Interviewer: The target is a small RNA 2'-O-methyltransferase from an unclassified Wenzhouxiangella, possibly just one domain, and the binder is a nanobody.

Target sequence: MMEGLSVLHEARLDQALHRVRASGARRVVDLGCGAGLLLHRLANEEQLEQVVGLESCPHTLAQARQLVAGHSRPPFPQLQLINGSYTESQPSLDDFDAAAMVETIEHINPGKLSAMERVVFEEMRPRVVYVTTPNSEYNCLYGLRPGEFRESDHKFEWDRARFGQWAQGVAQRNSYRVALEGIGEEDPDFGPPTQAACFSRID

Starting nanobody: DVQLQASGGGSVQAGGSLRLSCVASQNVSDFILLGWYRQVPGSQRERVALIMNGNPEYAGSVEGRFTISRDNAKNSIYLQMNNLKPEDSAVYYCRAVYGGSYWGQGTQVTVSS

The two are predicted to dock like this:
């Protein structure tokens, strides 16, 4: 049983919000916003000017709209939800300070990772990009066998070496610095249940 | 809930040998990781030897001197410790991982010069 998943997800949302706050961002996009749990937190941040949620599943986006209904008023940020994919060009999203990508990249086809990199890090190019994804090394603590994933709709789950290699490559190719961190209770052998990358634009 | 019982510690002169045992309350073949760790007072618990997906791995400080093994019929894992040194003195803990992380209660190893 995946006990503690809601606790872990609260920790992921807390850390994403912390990184957004620390960046000094005023315009924030939540890429793959899901049912709007991070959006709901961002919508209560009076220092933000604008918050946008991007979600490719129309049903899930409708849930996000219901969750955040009534939040787009002063002193709170302007809030907008868009049906779309961050693996396809999003010209309206080219002037944002921070992007959050919480538990989302593992759902895209690996063949689209280059397109996602181009869209997010080259075209949108926020000052900060915060990415979280499962650490596959931790999966045995959840009773998963090698090669099994935490959710049936995950296309991949990376160990820390593979995620670090991807993150460093993305940062180098696009002139970002990157810092890696863990989220959740650390295991001495398997690391944290969630791994994260905080990209900062060099410009 | 998995129970692990460690034993086999004791006092030995430098250069001597000890064999630690750890008995599990269920089949040791069920676990992805079986291991031995050690801790001296005031320090973090450190990895000594593991069986990870059936493959043994060793800390550099014990490689060539220690051997980890398992006996599925007895639901046990072992640590054979040869050519012991005073710096090997510690409480040794066994561990098993799958669907959770389980630790034995520890067994003291003391190596005198």
């Amino acid at each position: 049983m995946m006990e503690g998943l809601s606790v872990l997800h609260e920790a992921r949302l807390d850390q994403a919000l912390h990184r957004v706050r620390a960046s000094g961002a005023r315009r924030v996009v939540d890429l793959g916003c899901g049912a709007g749990l991070l959006l709901h937190r961002l919508a209560n941040e009076e220092q933000l000017e604008q918050v946008v949620g991007l979600e490719s599943c129309p049903h899930t986006l409708a849930q996000a709209r219901q969750l955040v209904a009534g939040h787009s008023r002063p002193p709170f940020p302007q809030l907008q939800l868009i049906n779309g994919s961050y693996t396809e060009s999003q010209p309206s999203l080219d002037d944002f300070d921070a992007a959050a990508m919480v538990e989302t990249i593992e759902h895209i086809n690996p063949g689209k990772l280059s397109a996602m990199e181009r869209v997010v890090f080259e075209e949108m190019r926020p000052r900060v990009v915060y990415v979280t994804t499962p650490n596959s090394e931790y999966n045995c603590l959840y009773g998963l066998r090698p090669g099994e994933f935490r959710e049936s709709d995950h296309k991949f789950e990376w160990d820390r070496a593979r995620f670090g290699q991807w993150a460093q490559g993305v940062a180098q190719r696009n002139s970002y610095r990157v810092a890696l961190e863990g989220i959740g209770e650390e295991d001495p052998d398997f690391g944290p249940p969630t791994q994260a990358a905080c990209f900062s634009r060099i410009d | 809930d998995v129970q692990l019982q460690a034993s086999g510690g004791g006092s030995v002169q430098a250069g001597g040998s000890l064999r630690l045992s750890c008995v599990a309350s269920q089949n040791v073949s069920d676990f992805i990781l079986l291991g031995w760790y050690r801790q001296v007072p005031g320090s973090q618990r450190e990895r000594v030897a593991l069986i990870m997906n059936g493959n043994p791995e060793y800390a550099g400080s014990v490689e060539g001197r220690f051997t980890i093994s398992r006996d599925n019929a007895k639901n046990s894992i072992y640590l054979q410790m040869n050519n012991l040194k005073p710096e090997d003195s510690a409480v040794y803990y066994c561990r098993a991982v799958y669907g959770g992380s389980y630790w034995g209660q520890g067994t003291q190893v003391t190596v005198s010069s």

How does the starting design sit?

Designer: Every structure and binding outcome here is a prediction from modeled complexes, not a measurement. Numbering runs sequentially along each chain, without an antibody scheme.

The nanobody covers two target stretches. One runs from helical Cys140, Leu141 and Tyr142 into a loop containing Gly143 and Arg145. There, the binder's CDR3 residues Gly99 and Gly100 form backbone-to-backbone hydrogen bonds with Cys140 and Leu141, respectively. Its Tyr98 lies against Gly143 and Arg145, hydrogen bonding to both, and its Ile32 rests on Cys140.

The other is the target loop from Asp187 to Phe190. Asp189 takes a hydrogen bond from the binder's Tyr37 and salt bridges from its Arg47 and Arg95, the latter also pairing with Asp187. The binder's Leu33, Met52 and Val97 gather around Phe190.

Interviewer: Each variant is compared with the template, meaning the best design so far. Were the binder to carry D30N, how would it fare?

Designer: Far worse, by prediction. The binder's Asp30, in CDR1, only grazes the target's Arg145, yet with asparagine no reliable complex emerges. Losing a negative charge near that arginine may matter, but so faint a contact hardly explains the drop.

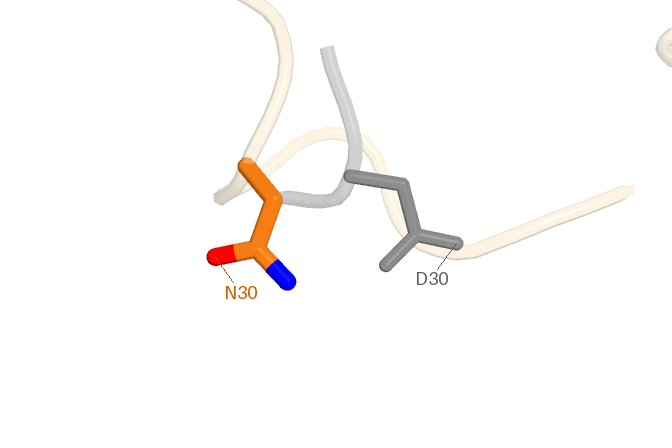
D30N, with no target residue near enough to draw; close-ups show old side chains in gray, new ones in orange and target residues in blue. Dashes in these pictures mark polar contacts in a single prediction; the text counts only contacts that most of the models share.

Interviewer: Do D30E and G99M together give better affinity?

Designer: No, predicted affinity is far poorer, with no dependable pose. Glutamate keeps the charge at binder position 30 but reaches farther, while methionine adds bulk where Gly99 meets the backbone of the target's Cys140. Either could be responsible.

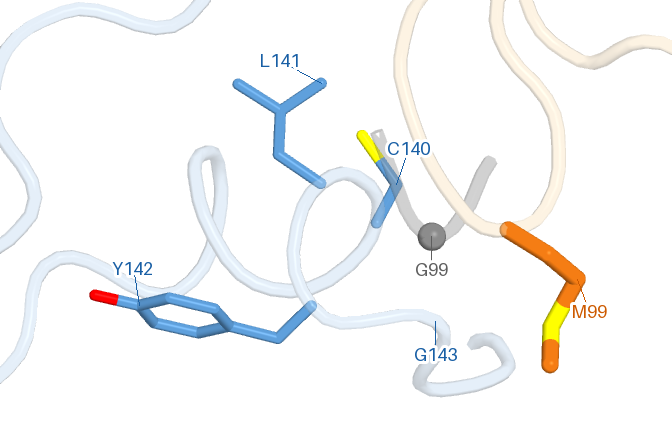
G99M beside target Cys140, Leu141, Tyr142 and Gly143.

Interviewer: Would G99T alone compromise the hold on the target?

Designer: Yes, the predicted hold is far weaker, and the binder's placement becomes uncertain. Glycine can adopt backbone angles that branched threonine cannot, which may be what lets this CDR3 residue hydrogen bond to the target's Cys140.

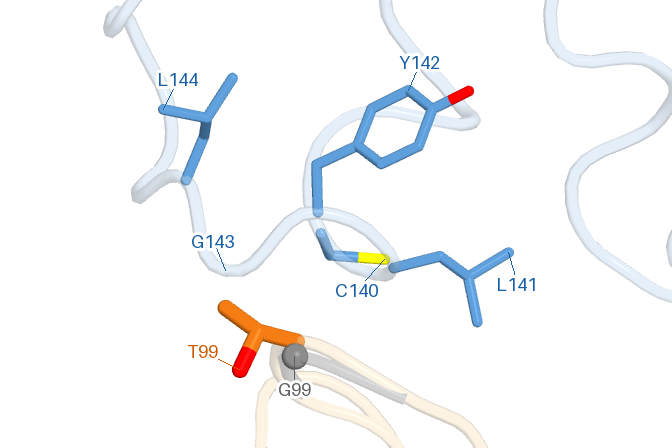
G99T, with the variant laid onto the earlier pose, beside target residues Cys140 through Leu144.

Interviewer: How would the binder fare with Y98K?

Designer: Likely far worse, with no convincing pose. The binder's Tyr98 offers a flat ring and hydrogen bonds to the target's Gly143 and Arg145. Lysine removes the ring and brings a positive charge that Arg145 may repel.

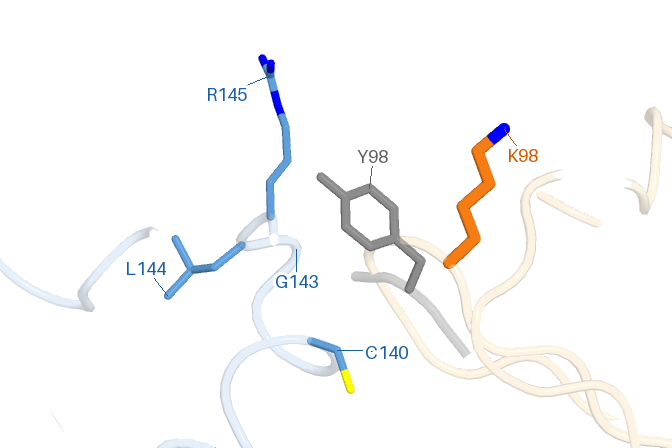
Y98K near target Cys140, Gly143, Leu144 and Arg145.

Interviewer: Does S101V improve affinity?

Designer: No, computed affinity falls sharply, and no trustworthy arrangement appears. The binder's Ser101, in CDR3, just brushes the target's Leu141 and Asp187. Valine might disturb the loop's shape, but the contacts leave the result unexplained.

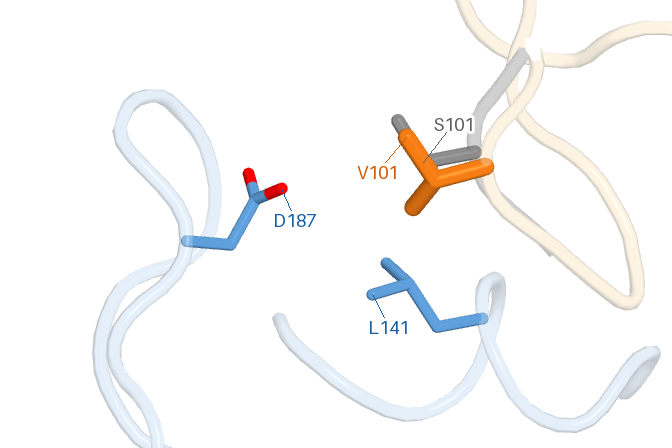
S101V near target Leu141 and Asp187.

Interviewer: Would L33G with Y98R compromise the hold?

Designer: Yes, severely, according to the prediction, which finds no reliable pose. Glycine strips away the CDR1 side chain lying against the target's Asp189 and Phe190, while arginine puts a like charge near its Arg145. Both sides of the interface change, so blame cannot be divided.

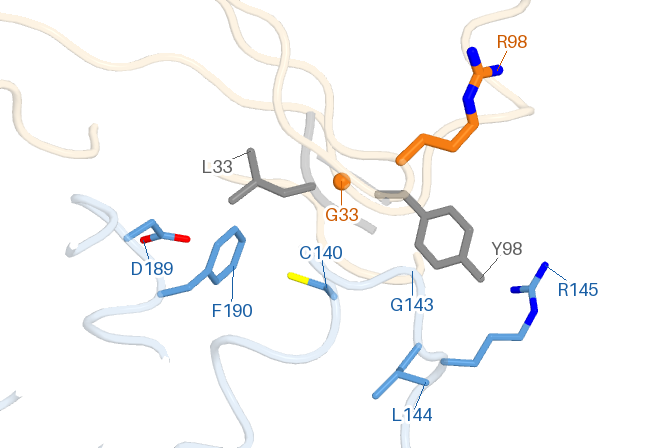
Y98R and L33G with target Cys140, Gly143, Leu144, Arg145, Asp189 and Phe190.

Interviewer: How would a G100W variant compare?

Designer: Likely worse than the template. The binder's Gly100 hydrogen bonds to the backbone of the target's Leu141, whereas Trp100 meets the target's Gly4 and Val7 in a different pose. The large ring probably cannot fit the original arrangement.

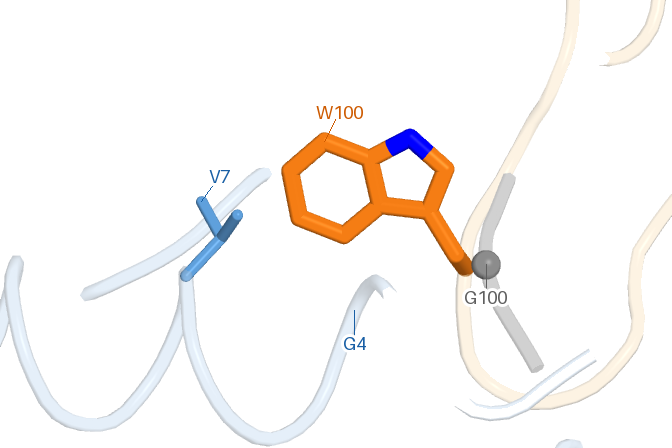
G100W, with the old binder laid onto the new pose, beside target Gly4 and Val7.

Interviewer: Does Y98F give better affinity?

Designer: Yes, predicted affinity is better, and this becomes the template. Removing the hydroxyl costs the hydrogen bonds to the target's Gly143 and Arg145, but the ring stays against both and now reaches Leu144. The binder's Arg47 also gains a hydrogen bond to the target's Pro188 backbone. I infer that the ring's fit matters more than the hydroxyl.

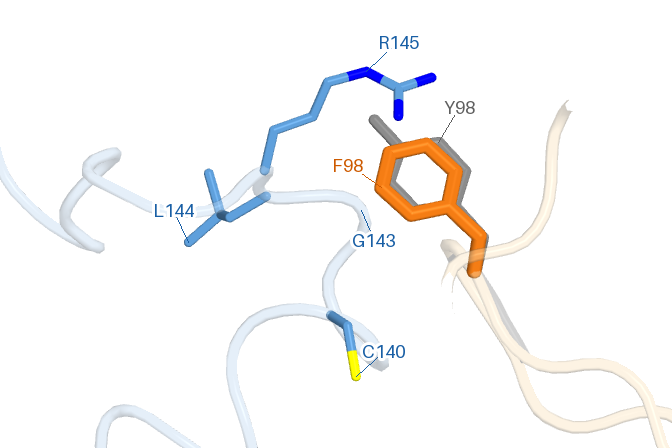
Y98F beside target Cys140, Gly143, Leu144 and Arg145.

Interviewer: Would adding I32V and L50R compromise the hold?

Designer: Unlikely; it is predicted to tighten, so both enter the template. In CDR1, the smaller Val32 keeps the contact with the target's Cys140. In CDR2, Leu50 scarcely reaches the target's Asp189, whereas Arg50 forms a salt bridge with it, although the binder's Arg47 loses its bond to Pro188. The added charge pairing is a plausible explanation, but neither change is isolated.

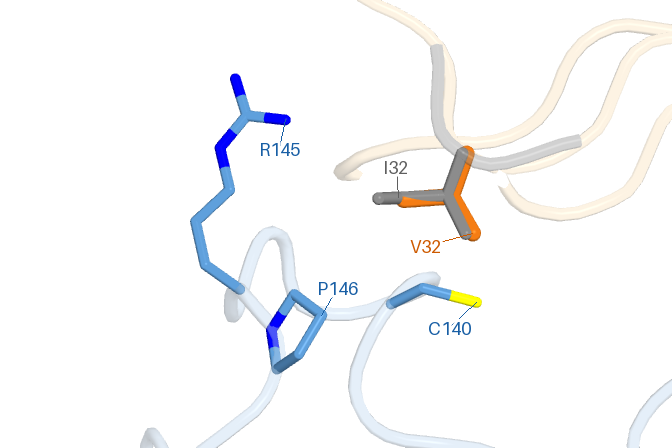
I32V near target Cys140, Arg145 and Pro146.

Interviewer: How would that template fare with L33V and F98H?

Designer: Far worse in the prediction. The binder's Val33 keeps the target's Phe190 but loses Asp189. Phe98 in this template touches the target's Cys140, Gly143, Leu144 and Arg145; the smaller, more polar histidine retains only Gly143. The binder's Val32 also leaves Cys140, and its Gly100 loses the bond to Leu141. The loosening is widespread and cannot be assigned to either change.

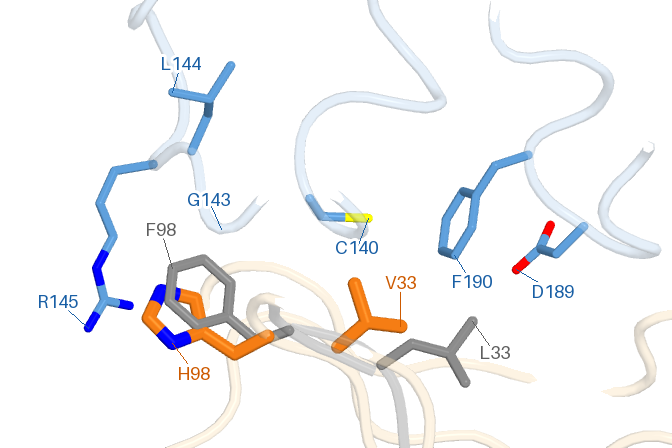
F98H and L33V with target Cys140, Gly143, Leu144, Arg145, Asp189 and Phe190.

Interviewer: Do R50L and F98N together improve affinity?

Designer: No, modeled affinity is far poorer. Restoring the binder's Leu50 gives up its salt bridge to the target's Asp189, and Asn98 merely skims Cys140 where the ring had broad contact. Both losses may contribute.

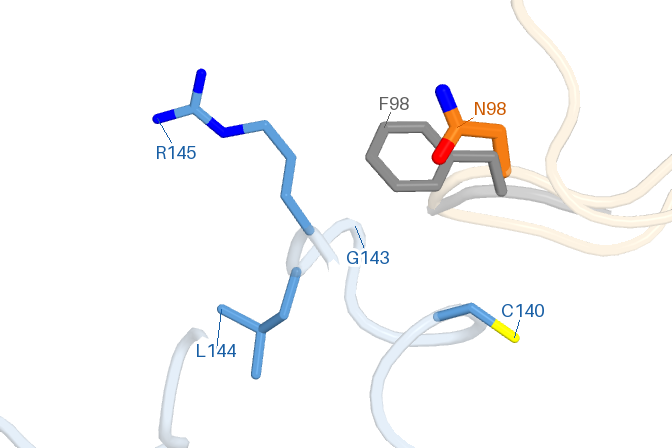
F98N near target Cys140, Gly143, Leu144 and Arg145.

Interviewer: Would L33I compromise the hold?

Designer: Yes, a large loss is predicted. The binder's Ile33 still meets the target's Phe190 but no longer Asp189. Its Met52 also loses Phe190, and its Phe98 loses Cys140. Isoleucine matches leucine in size but branches nearer the backbone, as valine does, so shape seems to matter here.

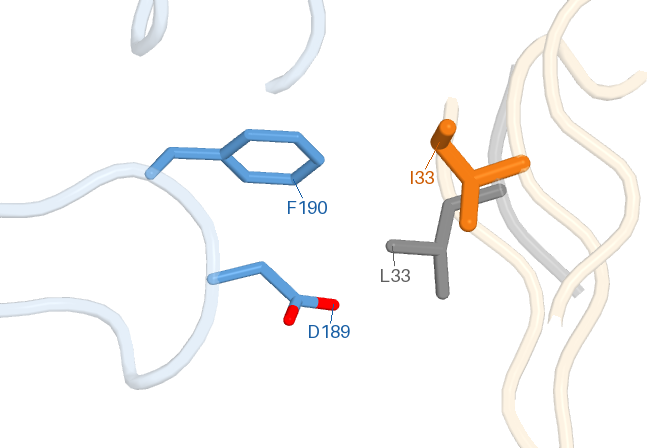
L33I beside target Asp189 and Phe190.

Interviewer: How would the binder fare with L33K?

Designer: Likely far worse, with no credible pose. Lysine could in principle pair with the target's Asp189, but the binder's Leu33 also lies against Phe190. A flexible, charged chain is probably a poor substitute beside that ring.

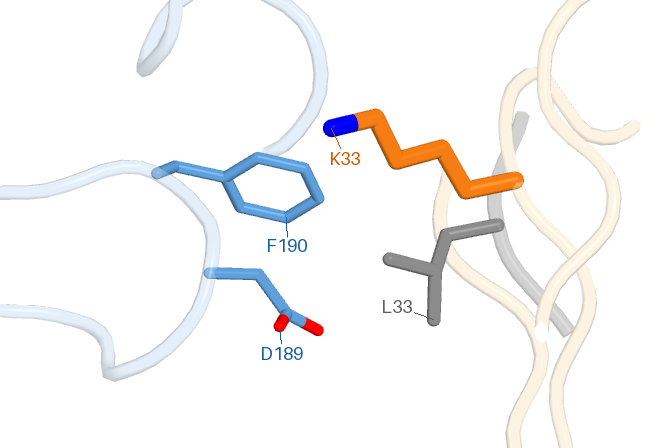
L33K near target Asp189 and Phe190.

Interviewer: Does G99E give better affinity?

Designer: No, far poorer affinity is predicted. The binder's Glu99 contacts the target's Gly143 and forms a salt bridge with Arg145, but the backbone bond to Cys140 disappears. Neighboring Phe98 also loses the target's Cys140 and Leu144. The new charge pair apparently cannot make up for the close fit that glycine allows.

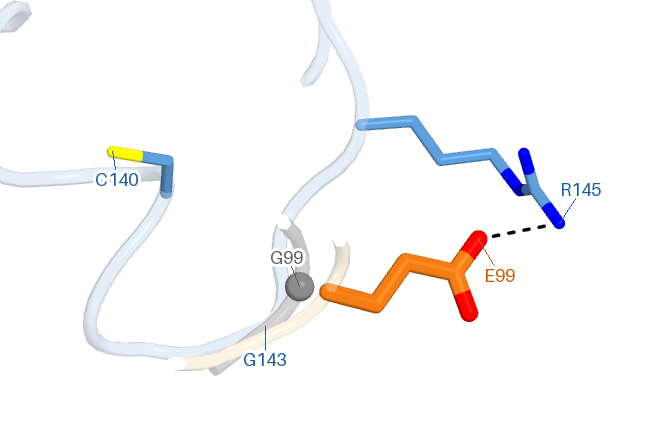
G99E, with the old binder laid onto the new pose, beside target Cys140, Gly143 and Arg145.

Interviewer: Would V32P compromise the hold?

Designer: Unlikely; the predicted hold stays about the same, and the template keeps valine. Proline preserves the contact with the target's Cys140, suggesting that a compact nonpolar side chain is enough at this CDR1 position.

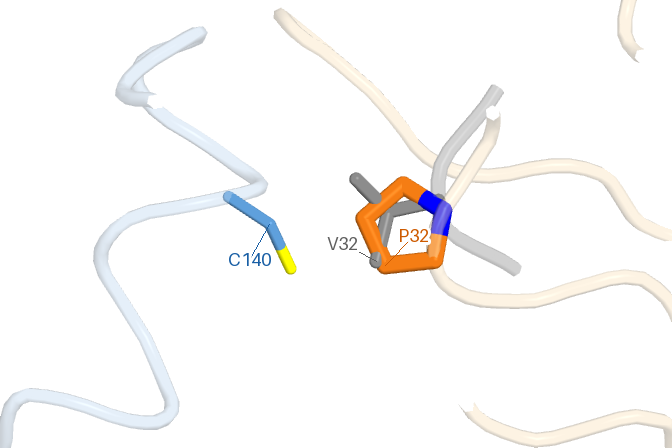
V32P beside target Cys140.

Interviewer: How would the binder fare with M52E?

Designer: Worse, by prediction. The binder's Met52, in CDR2, rests against the target's Phe190, while glutamate hardly reaches it. A carboxylate is probably ill suited to a nonpolar ring on an already acidic loop.

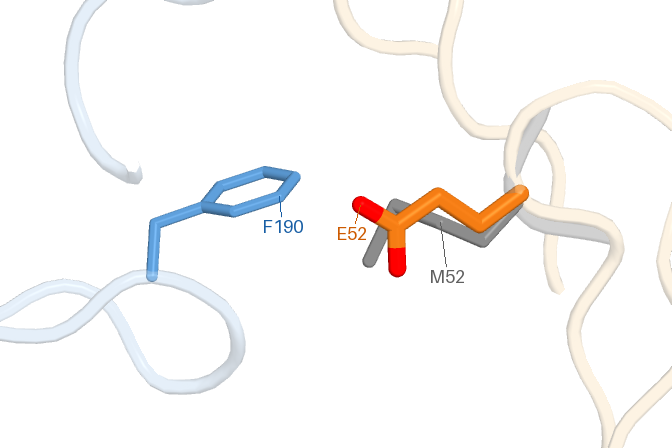
M52E near target Phe190.

Interviewer: Does M52L give better affinity?

Designer: Yes, predicted affinity improves, and the change is kept. The binder's Leu52 maintains the contact with the target's Phe190, although its Phe98 loses Cys140. Leucine is nonpolar and less flexible than methionine, so it may sit more steadily, but the contacts alone do not explain the gain.

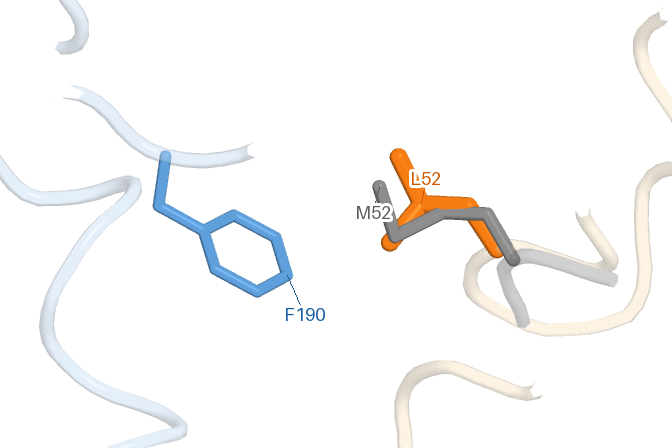
M52L beside target Phe190.

Interviewer: Which design comes out best overall?

Designer: The one carrying I32V, L50R, M52L and Y98F. It is predicted to bind far better than the start, with a confidently modeled interface.

Final sequence: DVQLQASGGGSVQAGGSLRLSCVASQNVSDFVLLGWYRQVPGSQRERVARILNGNPEYAGSVEGRFTISRDNAKNSIYLQMNNLKPEDSAVYYCRAVFGGSYWGQGTQVTVSS

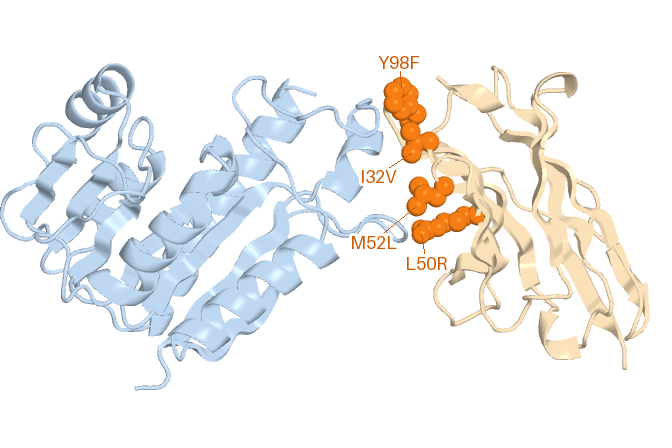
The final complex, with the target pale blue, the binder pale orange and side chains that differ from the start as orange spheres.

Interviewer: What does this target want from a binder?

Designer: At the target's acidic loop, the predictions favor positive and hydrogen-bonding partners: the binder's Tyr37, Arg47, Arg50 and Arg95 around Asp189, with Arg95 also reaching Asp187. Beside the target's Phe190, they favor nonpolar side chains of the right shape, namely the binder's Leu33, Leu52 and Val97.

Along the target's Cys140 to Arg145, they favor phenylalanine at binder position 98, a compact nonpolar residue at 32, and glycines at 99 and 100 for backbone pairing. They also favor keeping the binder's Ser101 and Asp30, whose backbone hydrogen bonds to the target's Arg145 in the final design.

They argue against larger residues at those glycines, lysine in place of the ring at binder position 98, branching near the backbone at 33, and charge at 33 or 52. A new salt bridge appears to help only when the surrounding fit survives.